Designing a minibinder against a DjlA N-terminal domain protein

The target is a co-chaperone DjlA N-terminal domain-containing protein from Alphaproteobacteria.

Target sequence: MLSNASAIKDLFMNNLDPIDSLIYTMTLSAAISGDITDKELNVIKYLFTTLPVFENSNNDHLSKKIIESLEVVKSEPNIENIIDLINDSLENNSNLKKTAYIIAIEIMMADLEVTEESHRLLELFENSFGLDNLETSSIKHTMKFKYQDLKQ

Starting minibinder: MSFKLSPEAKERLRELVKENKDASFLDVGILMGTFLIEEGLTLEELKKVVEFMKSKYGGKSMPVIHARIKSNEEFLEAFLDVLEEFIKENS

Backbone model:
Amino acid sequence: MLSNASAIKDLFMNNLDPIDSLIYTMTLSAAISGDITDKELNVIKYLFTTLPVFENSNNDHLSKKIIESLEVVKSEPNIENIIDLINDSLENNSNLKKTAYIIAIEIMMADLEVTEESHRLLELFENSFGLDNLETSSIKHTMKFKYQDLKQ
Amino acid sequence: MSFKLSPEAKERLRELVKENKDASFLDVGILMGTFLIEEGLTLEELKKVVEFMKSKYGGKSMPVIHARIKSNEEFLEAFLDVLEEFIKENS
Repeated sequence: MLSNASAIKDLFMNNLDPIDSLIYTMTLSAAISGDITDKELNVIKYLFTTLPVFENSNNDHLSKKIIESLEVVKSEPNIENIIDLINDSLENNSNLKKTAYIIAIEIMMADLEVTEESHRLLELFENSFGLDNLETSSIKHTMKFKYQDLKQ
Repeated sequence: MSFKLSPEAKERLRELVKENKDASFLDVGILMGTFLIEEGLTLEELKKVVEFMKSKYGGKSMPVIHARIKSNEEFLEAFLDVLEEFIKENS
């Protein structure tokens, strides 16, 4: 009975491979504060072309998955379900969960201002991925210096 | 396959999804799948129906299909249409 519910869940979930789940992470992070900006799209493209995790993927696949993930984000009222989809894809790869979290911050920093919605999304990622406070504090600390705002 | 879904069972499933019109895609999928298994569909048959639905929608995943259909009730009707076509082709 419990195994049937789990098996049914797997049939209806998108069985994302880990690379697709990182694309979903970028799209969700960009869309959380409203329409995806040109700066956010440029960061998505930059990460896709530069990060080793994407080295065997191509731009046609990226474009297709961005469109797919936006359709899912737009239709799913509870973003926790989208985060659960991502987490399930990464269940056996705790290091990729940290990569996803870093990627989310990179996208959110595209306009050099992190919104309340983005802060809430990061908390949901932290909880769903099971990241501890030492790990998240270390990552946030590093990102603070990477995106140092000289006006402040 | 010998599975058939009576008109009465369809109406029960429609009422169930209507009562859950604000549920997430995953919750509706579990609810629909559990109902059909309780009515006698096997898990393997359910898997084949899901794959058949994906093929009817150009190979799109179930979350994407649901997103394009916009409501749980309309998603149920699309799924039921696919299920009945699958039964007809495999009976």

All structures here are predicted, and every change in binding is a computer model's judgment of them, not a measurement.

What happens with G29T, where the binder's helix 2 glycine only grazes target I8 and F12? Predicted binding is unchanged, so the starting design remains the baseline. The threonine rests against target F12, as does binder L46 now, but the added contact brings no evident benefit.

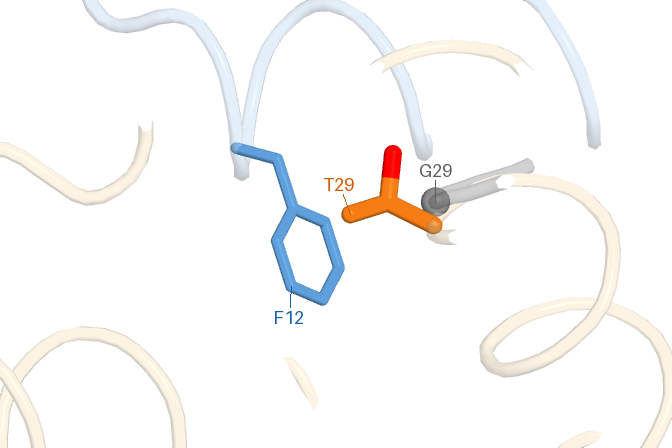
G29T beside target F12, with the old side chain gray, the new one orange and target residues blue. Dashes in these pictures mark polar contacts in a single prediction; the text counts only contacts that most of the models share.

How does the binder take F25Y together with L43I? Its F25 lies against target F12 and makes a backbone hydrogen bond to E76, while its L43 touches target A7. The pair is expected to make little difference and is not kept. The mutant's pose is too uncertain to interpret.

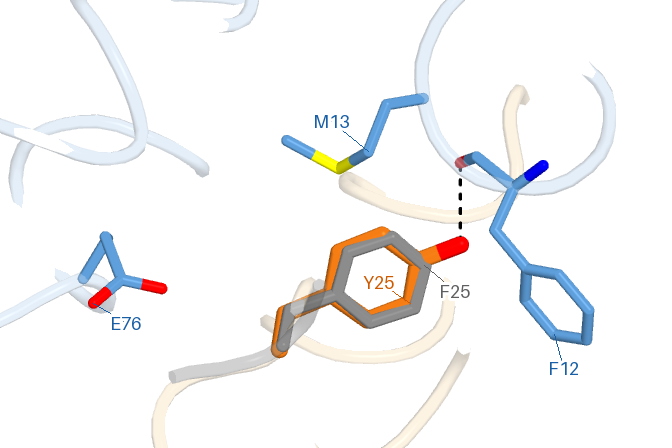
F25Y with target F12, M13 and E76.

What about L26Y with R68H? Binder L26 contacts target K9 and M13, and binder R68 forms a salt bridge with target E71. The modelled interface deteriorates, and no reliable pose emerges. A bulky ring at 26 or a lost charge pair could be responsible, and this mutant cannot distinguish them.

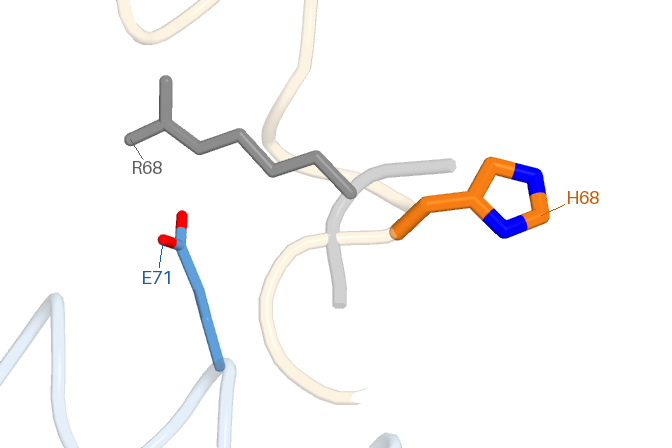
R68H near target E71, overlaid on the baseline pose.

What do two lysines, G29K and I30K, do to helix 2? The old glycine brushes target I8 and F12, and the isoleucine brushes A5, I8 and K9. Predicted binding stays about level, and the baseline stands. The lysines lie against target F12 and K9 respectively, presumably using their hydrocarbon stems. Binder F25 and A67 gain contact with target S75 while binder I37 leaves target I8, so gains and losses may cancel.

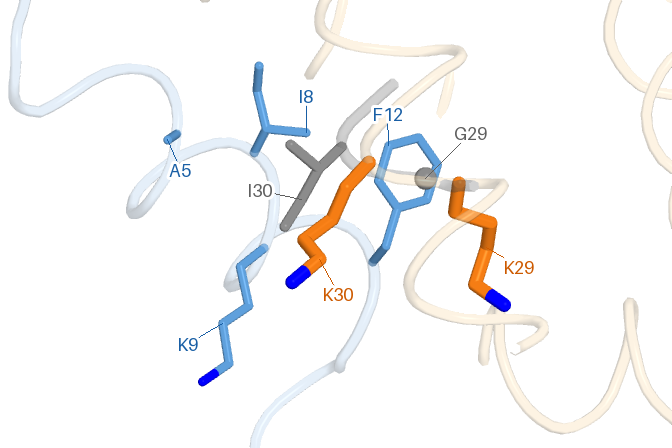
G29K and I30K with target A5, I8, K9 and F12.

How does R68H fare alone, replacing the arginine paired with target E71? It is expected neither to help nor to hurt, and is set aside. The histidine hardly reaches E71, and binder S24 gains a hydrogen bond to target E76. The salt bridge seems dispensable here, which points to L26Y as the likelier problem in the earlier pair.

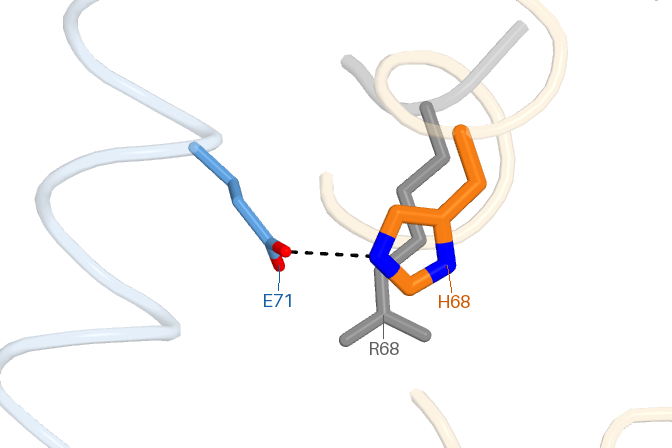
R68H beside target E71.

And if R68S puts a much shorter side chain opposite target E71? Again predicted binding is unchanged, and the arginine stays. Serine makes no lasting contact with the target, and the bond from binder S24 to target E76 reappears. That bond may compensate, or the salt bridge may be worth little, as is common when charges can interact with water instead.

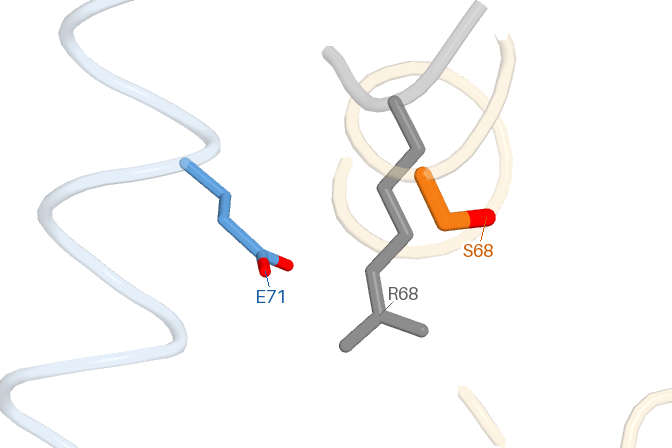
R68S opposite target E71.

What follows from M62L, at a helix 4 methionine that leans on target F12? The modelled interface is about as good as before, and the substitution is not adopted. Leucine keeps the contact, and binder L46 joins it at F12. Either hydrophobic side chain apparently suits this aromatic ring.

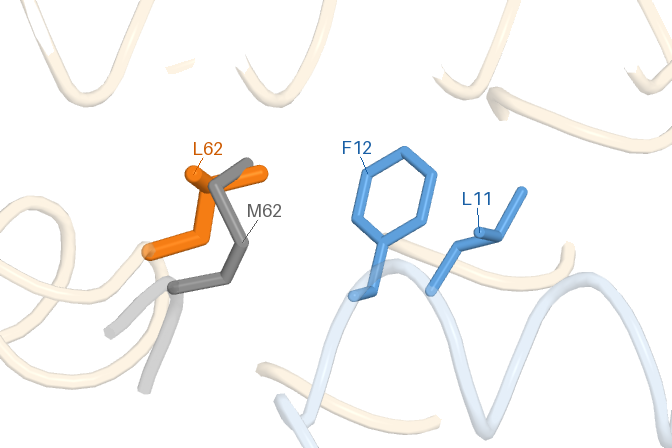
M62L with target L11 and F12.

What comes of combining T34E and S61M? Binder T34 skims target I8, and binder S61, in a loop, touches target N14. The modelled interface improves, and this mutant becomes the baseline. The glutamate lies along target I8, while the methionine spans target N14, L16 and L85. Reaching those leucines plausibly buries more hydrophobic surface, though the credit cannot be divided between the substitutions.

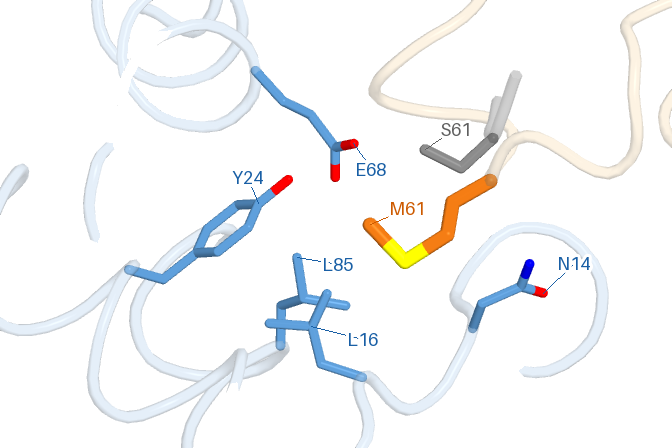
S61M with target N14, L16, Y24, E68 and L85.

From this baseline, what is the effect of L26G with M61S? Binder L26 now contacts target K9, M13 and N81, and binder M61 covers target N14, L16 and L85. Predicted binding is reduced, so both are rejected. Glycine scarcely meets K9 and M13, and serine holds no consistent contact. The pose moves: binder P63 reaches target M13 and L85, but binder L43 and A67 lose target A7 and E71. Removing two hydrophobic side chains probably costs more than the rearrangement recovers.

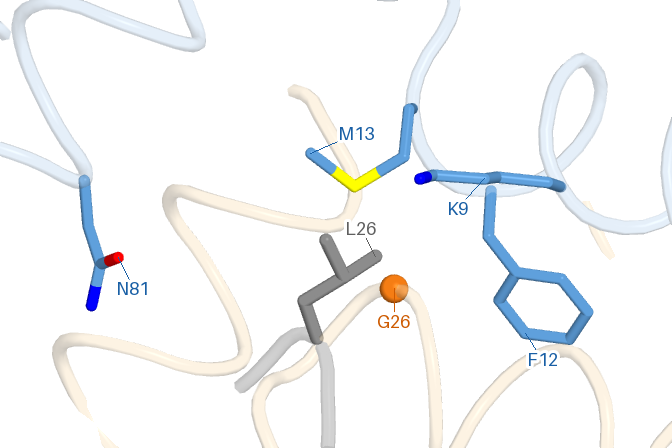
L26G with target K9, F12, M13 and N81.

How do the amides of F25N and L26Q behave at the start of helix 2? Binder F25 bonds through its backbone to target E76, and binder L26 sits against target K9, M13 and N81. The pair is expected to hurt and is dropped. With no dependable pose, one can only infer that polar groups suit the surface around target F12 and M13 poorly.

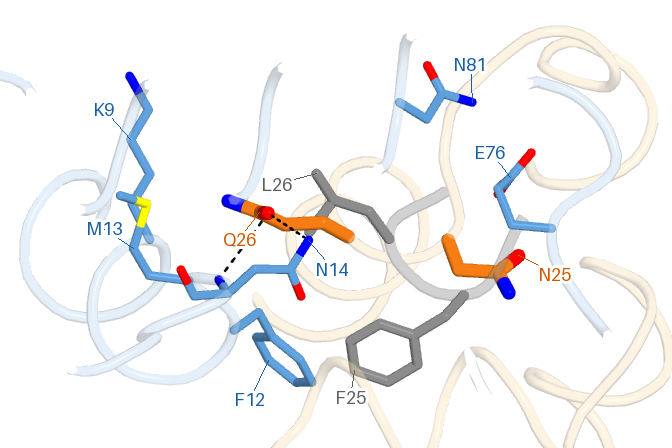
F25N and L26Q with target K9, F12, M13, N14, E76 and N81.

What does V64A do, trimming a helix 4 valine that presses against target E68? It is expected to enhance affinity greatly, and it joins T34E and S61M in the baseline. Alanine only lightly touches target E68, E71 and V72, and the gains appear elsewhere. Binder F25 now nestles against target S75, with a hydrogen bond between their backbones, and the backbone of binder L26 bonds to target E76. Binder S24 loses target P77, and binder M61 loses target L16. The valine may have been propping the proteins apart, so that a smaller residue lets them settle together.

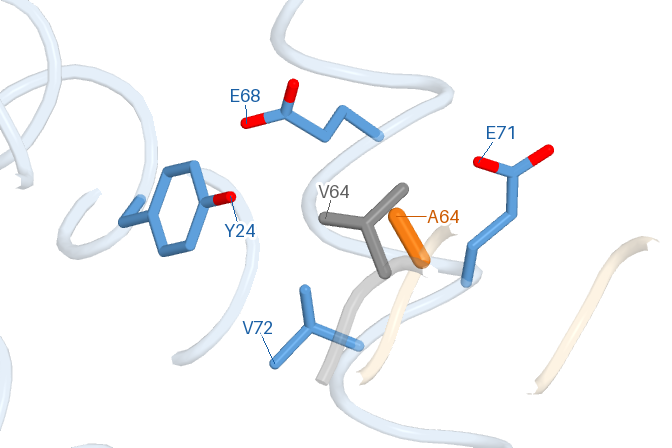
V64A with target Y24, E68, E71 and V72.

How about L26I, which swaps a leucine for its isomer? Binder L26 contacts target K9, M13, E76 and N81, with that backbone bond to E76. Predicted binding is sharply reduced, and leucine stays. Isoleucine keeps all the same partners, so the contacts do not explain the drop. Its branch next to the backbone may fit the site or the helix less well.

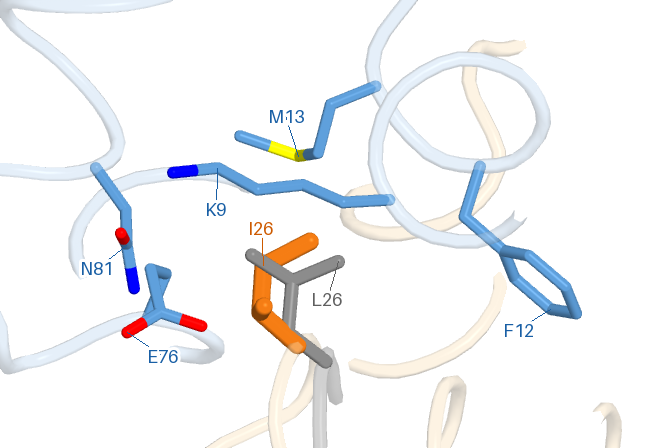
L26I with target K9, F12, M13, E76 and N81.

What results from R68L with F79W? Binder R68 pairs with target E71, and binder F79, on helix 5, meets target F12. The modelled interface deteriorates badly, leaving the baseline in place. Leucine makes only glancing contact with E71, tryptophan still meets F12, and binder I37 picks up target N4. Since losing the arginine was tolerated earlier, crowding by tryptophan is a reasonable suspect, but neither substitution is tested alone.

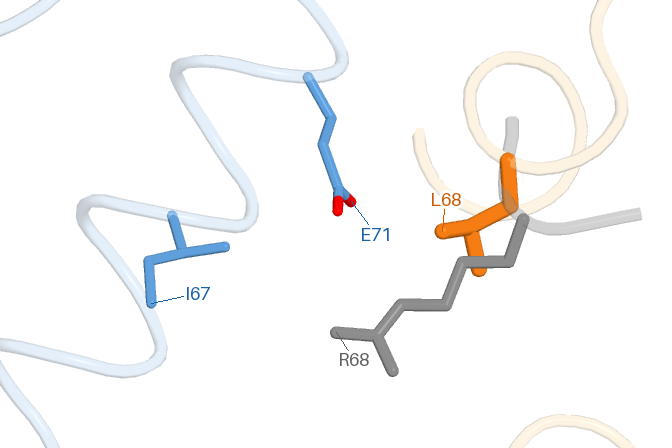
R68L with target I67 and E71.

Where does M61V lead, given that the binder's methionine now touches target N14, E68 and L85? It is expected to reduce affinity substantially and is discarded. Valine contacts target L16 instead of those residues. Hydrophobicity alone seems insufficient here, and methionine's length and flexibility probably let it bridge the site.

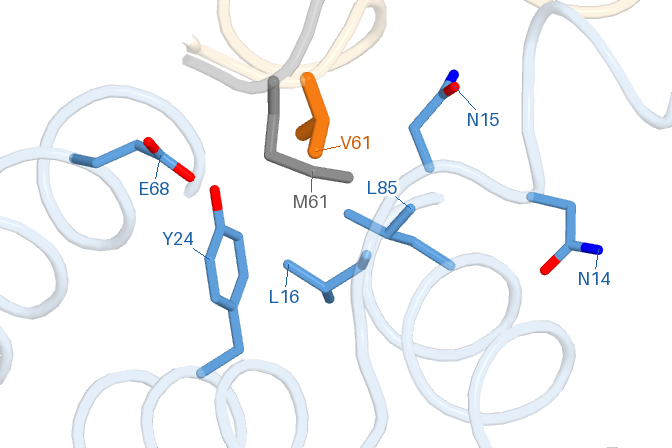
M61V with target N14, N15, L16, Y24, E68 and L85.

What if F25L accompanies A64S? Binder F25 contacts target F12, M13 and S75, and binder A64 sits lightly by target E68, E71 and V72. Predicted binding falls steeply, and neither is carried forward. The model cannot place this mutant with confidence, so losing the ring and adding a hydroxyl in a tight spot both remain possible causes.

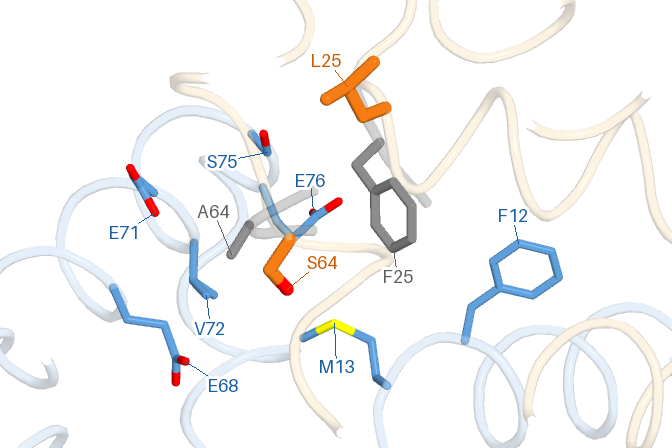
F25L and A64S overlaid on the baseline pose, with target F12, M13, E68, E71, V72, S75 and E76.

How does helix 3 respond to L43I and K47H? Binder L43 rests on target A7, and binder K47 on target L11. Predicted binding is essentially unchanged, and so is the baseline. Isoleucine just grazes target N4, A7, I8 and L11, histidine maintains the L11 contact, and binder I37 gains target N4. This part of the interface appears fairly forgiving.

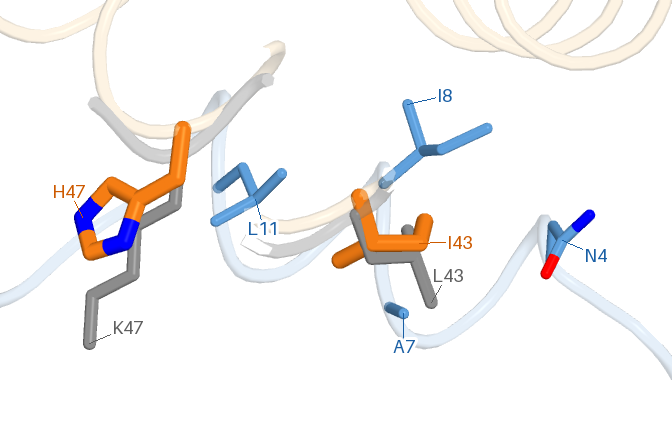
L43I and K47H with target N4, A7, I8 and L11.

What is the effect of L46M with F79Y? Binder L46 lies against target I8 and L11, and binder F79 against target F12. The combination is expected to hurt considerably and is rejected. It yields no trustworthy pose. A hydroxyl near F12 or a reshaped side chain at 46 might disturb the hydrophobic packing, but their effects cannot be separated.

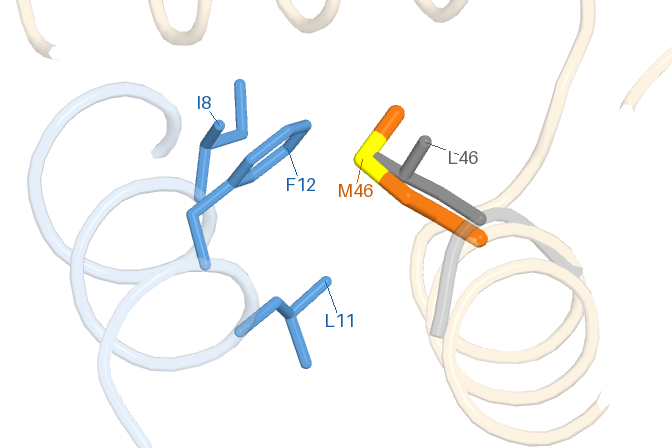
L46M overlaid on the baseline pose, with target I8, L11 and F12.

And what of L26F, at the binder leucine set among target K9, M13, E76 and N81? The modelled interface deteriorates markedly, so leucine is retained. Phenylalanine keeps M13, E76 and N81 but loses K9 and the backbone bond to E76. Binder I30 and A64 gain contact with target K9 and E68, while binder F25 and P63 lose their bonds to target S75. The ring probably wedges this region open.

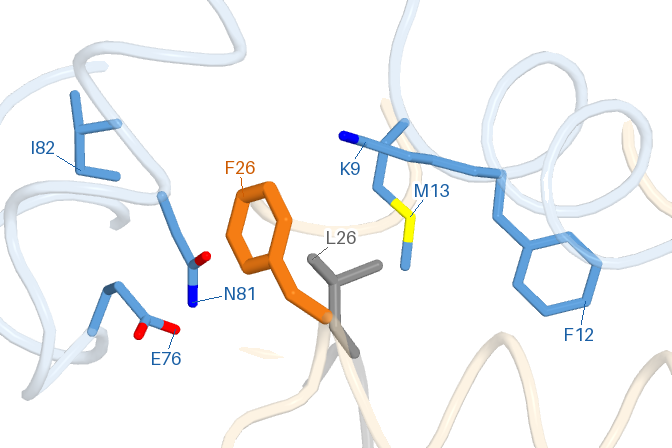
L26F with target K9, F12, M13, E76, N81 and I82.

The best design carries T34E, S61M and V64A. Its interface is modelled with confidence, and its predicted binding is far better than at the start.

Final minibinder: MSFKLSPEAKERLRELVKENKDASFLDVGILMGEFLIEEGLTLEELKKVVEFMKSKYGGKMMPAIHARIKSNEEFLEAFLDVLEEFIKENS

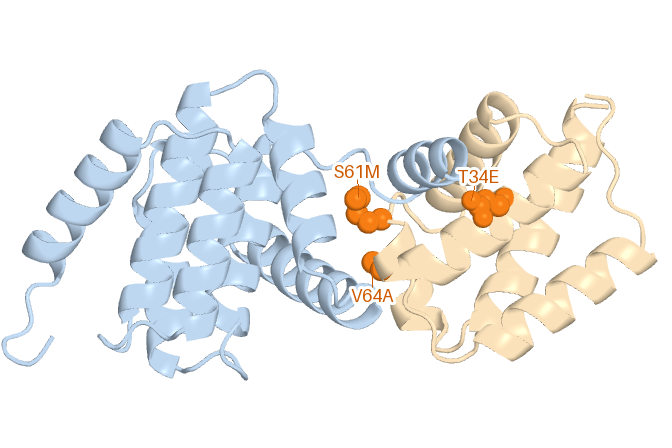
The final complex, with the target pale blue, the binder pale orange and side chains that differ from the start as orange spheres.

For this target, the predictions favor a hydrophobic face over its I8, L11, F12 and M13, supplied largely by binder F25, L26, I37, L46, V50, M62 and F79. They also favor a close approach to target S75 and E76, where binder S24, F25, L26, P63, H66 and A67 make hydrogen bonds. On the binder, position 26 does best with leucine, 61 with a long, flexible methionine reaching target N14, E68 and L85, and 64 with a small alanine.

Binder positions 29, 30, 43, 47, 62 and 68 tolerate some change without a predicted gain. The things to avoid are isoleucine or an aromatic ring at 26, and valine at 61 or 64. Small or polar residues at 26, and replacements for the phenylalanines at 25 and 79, also look risky, although that evidence comes only from paired substitutions and the pair containing F25Y is neutral.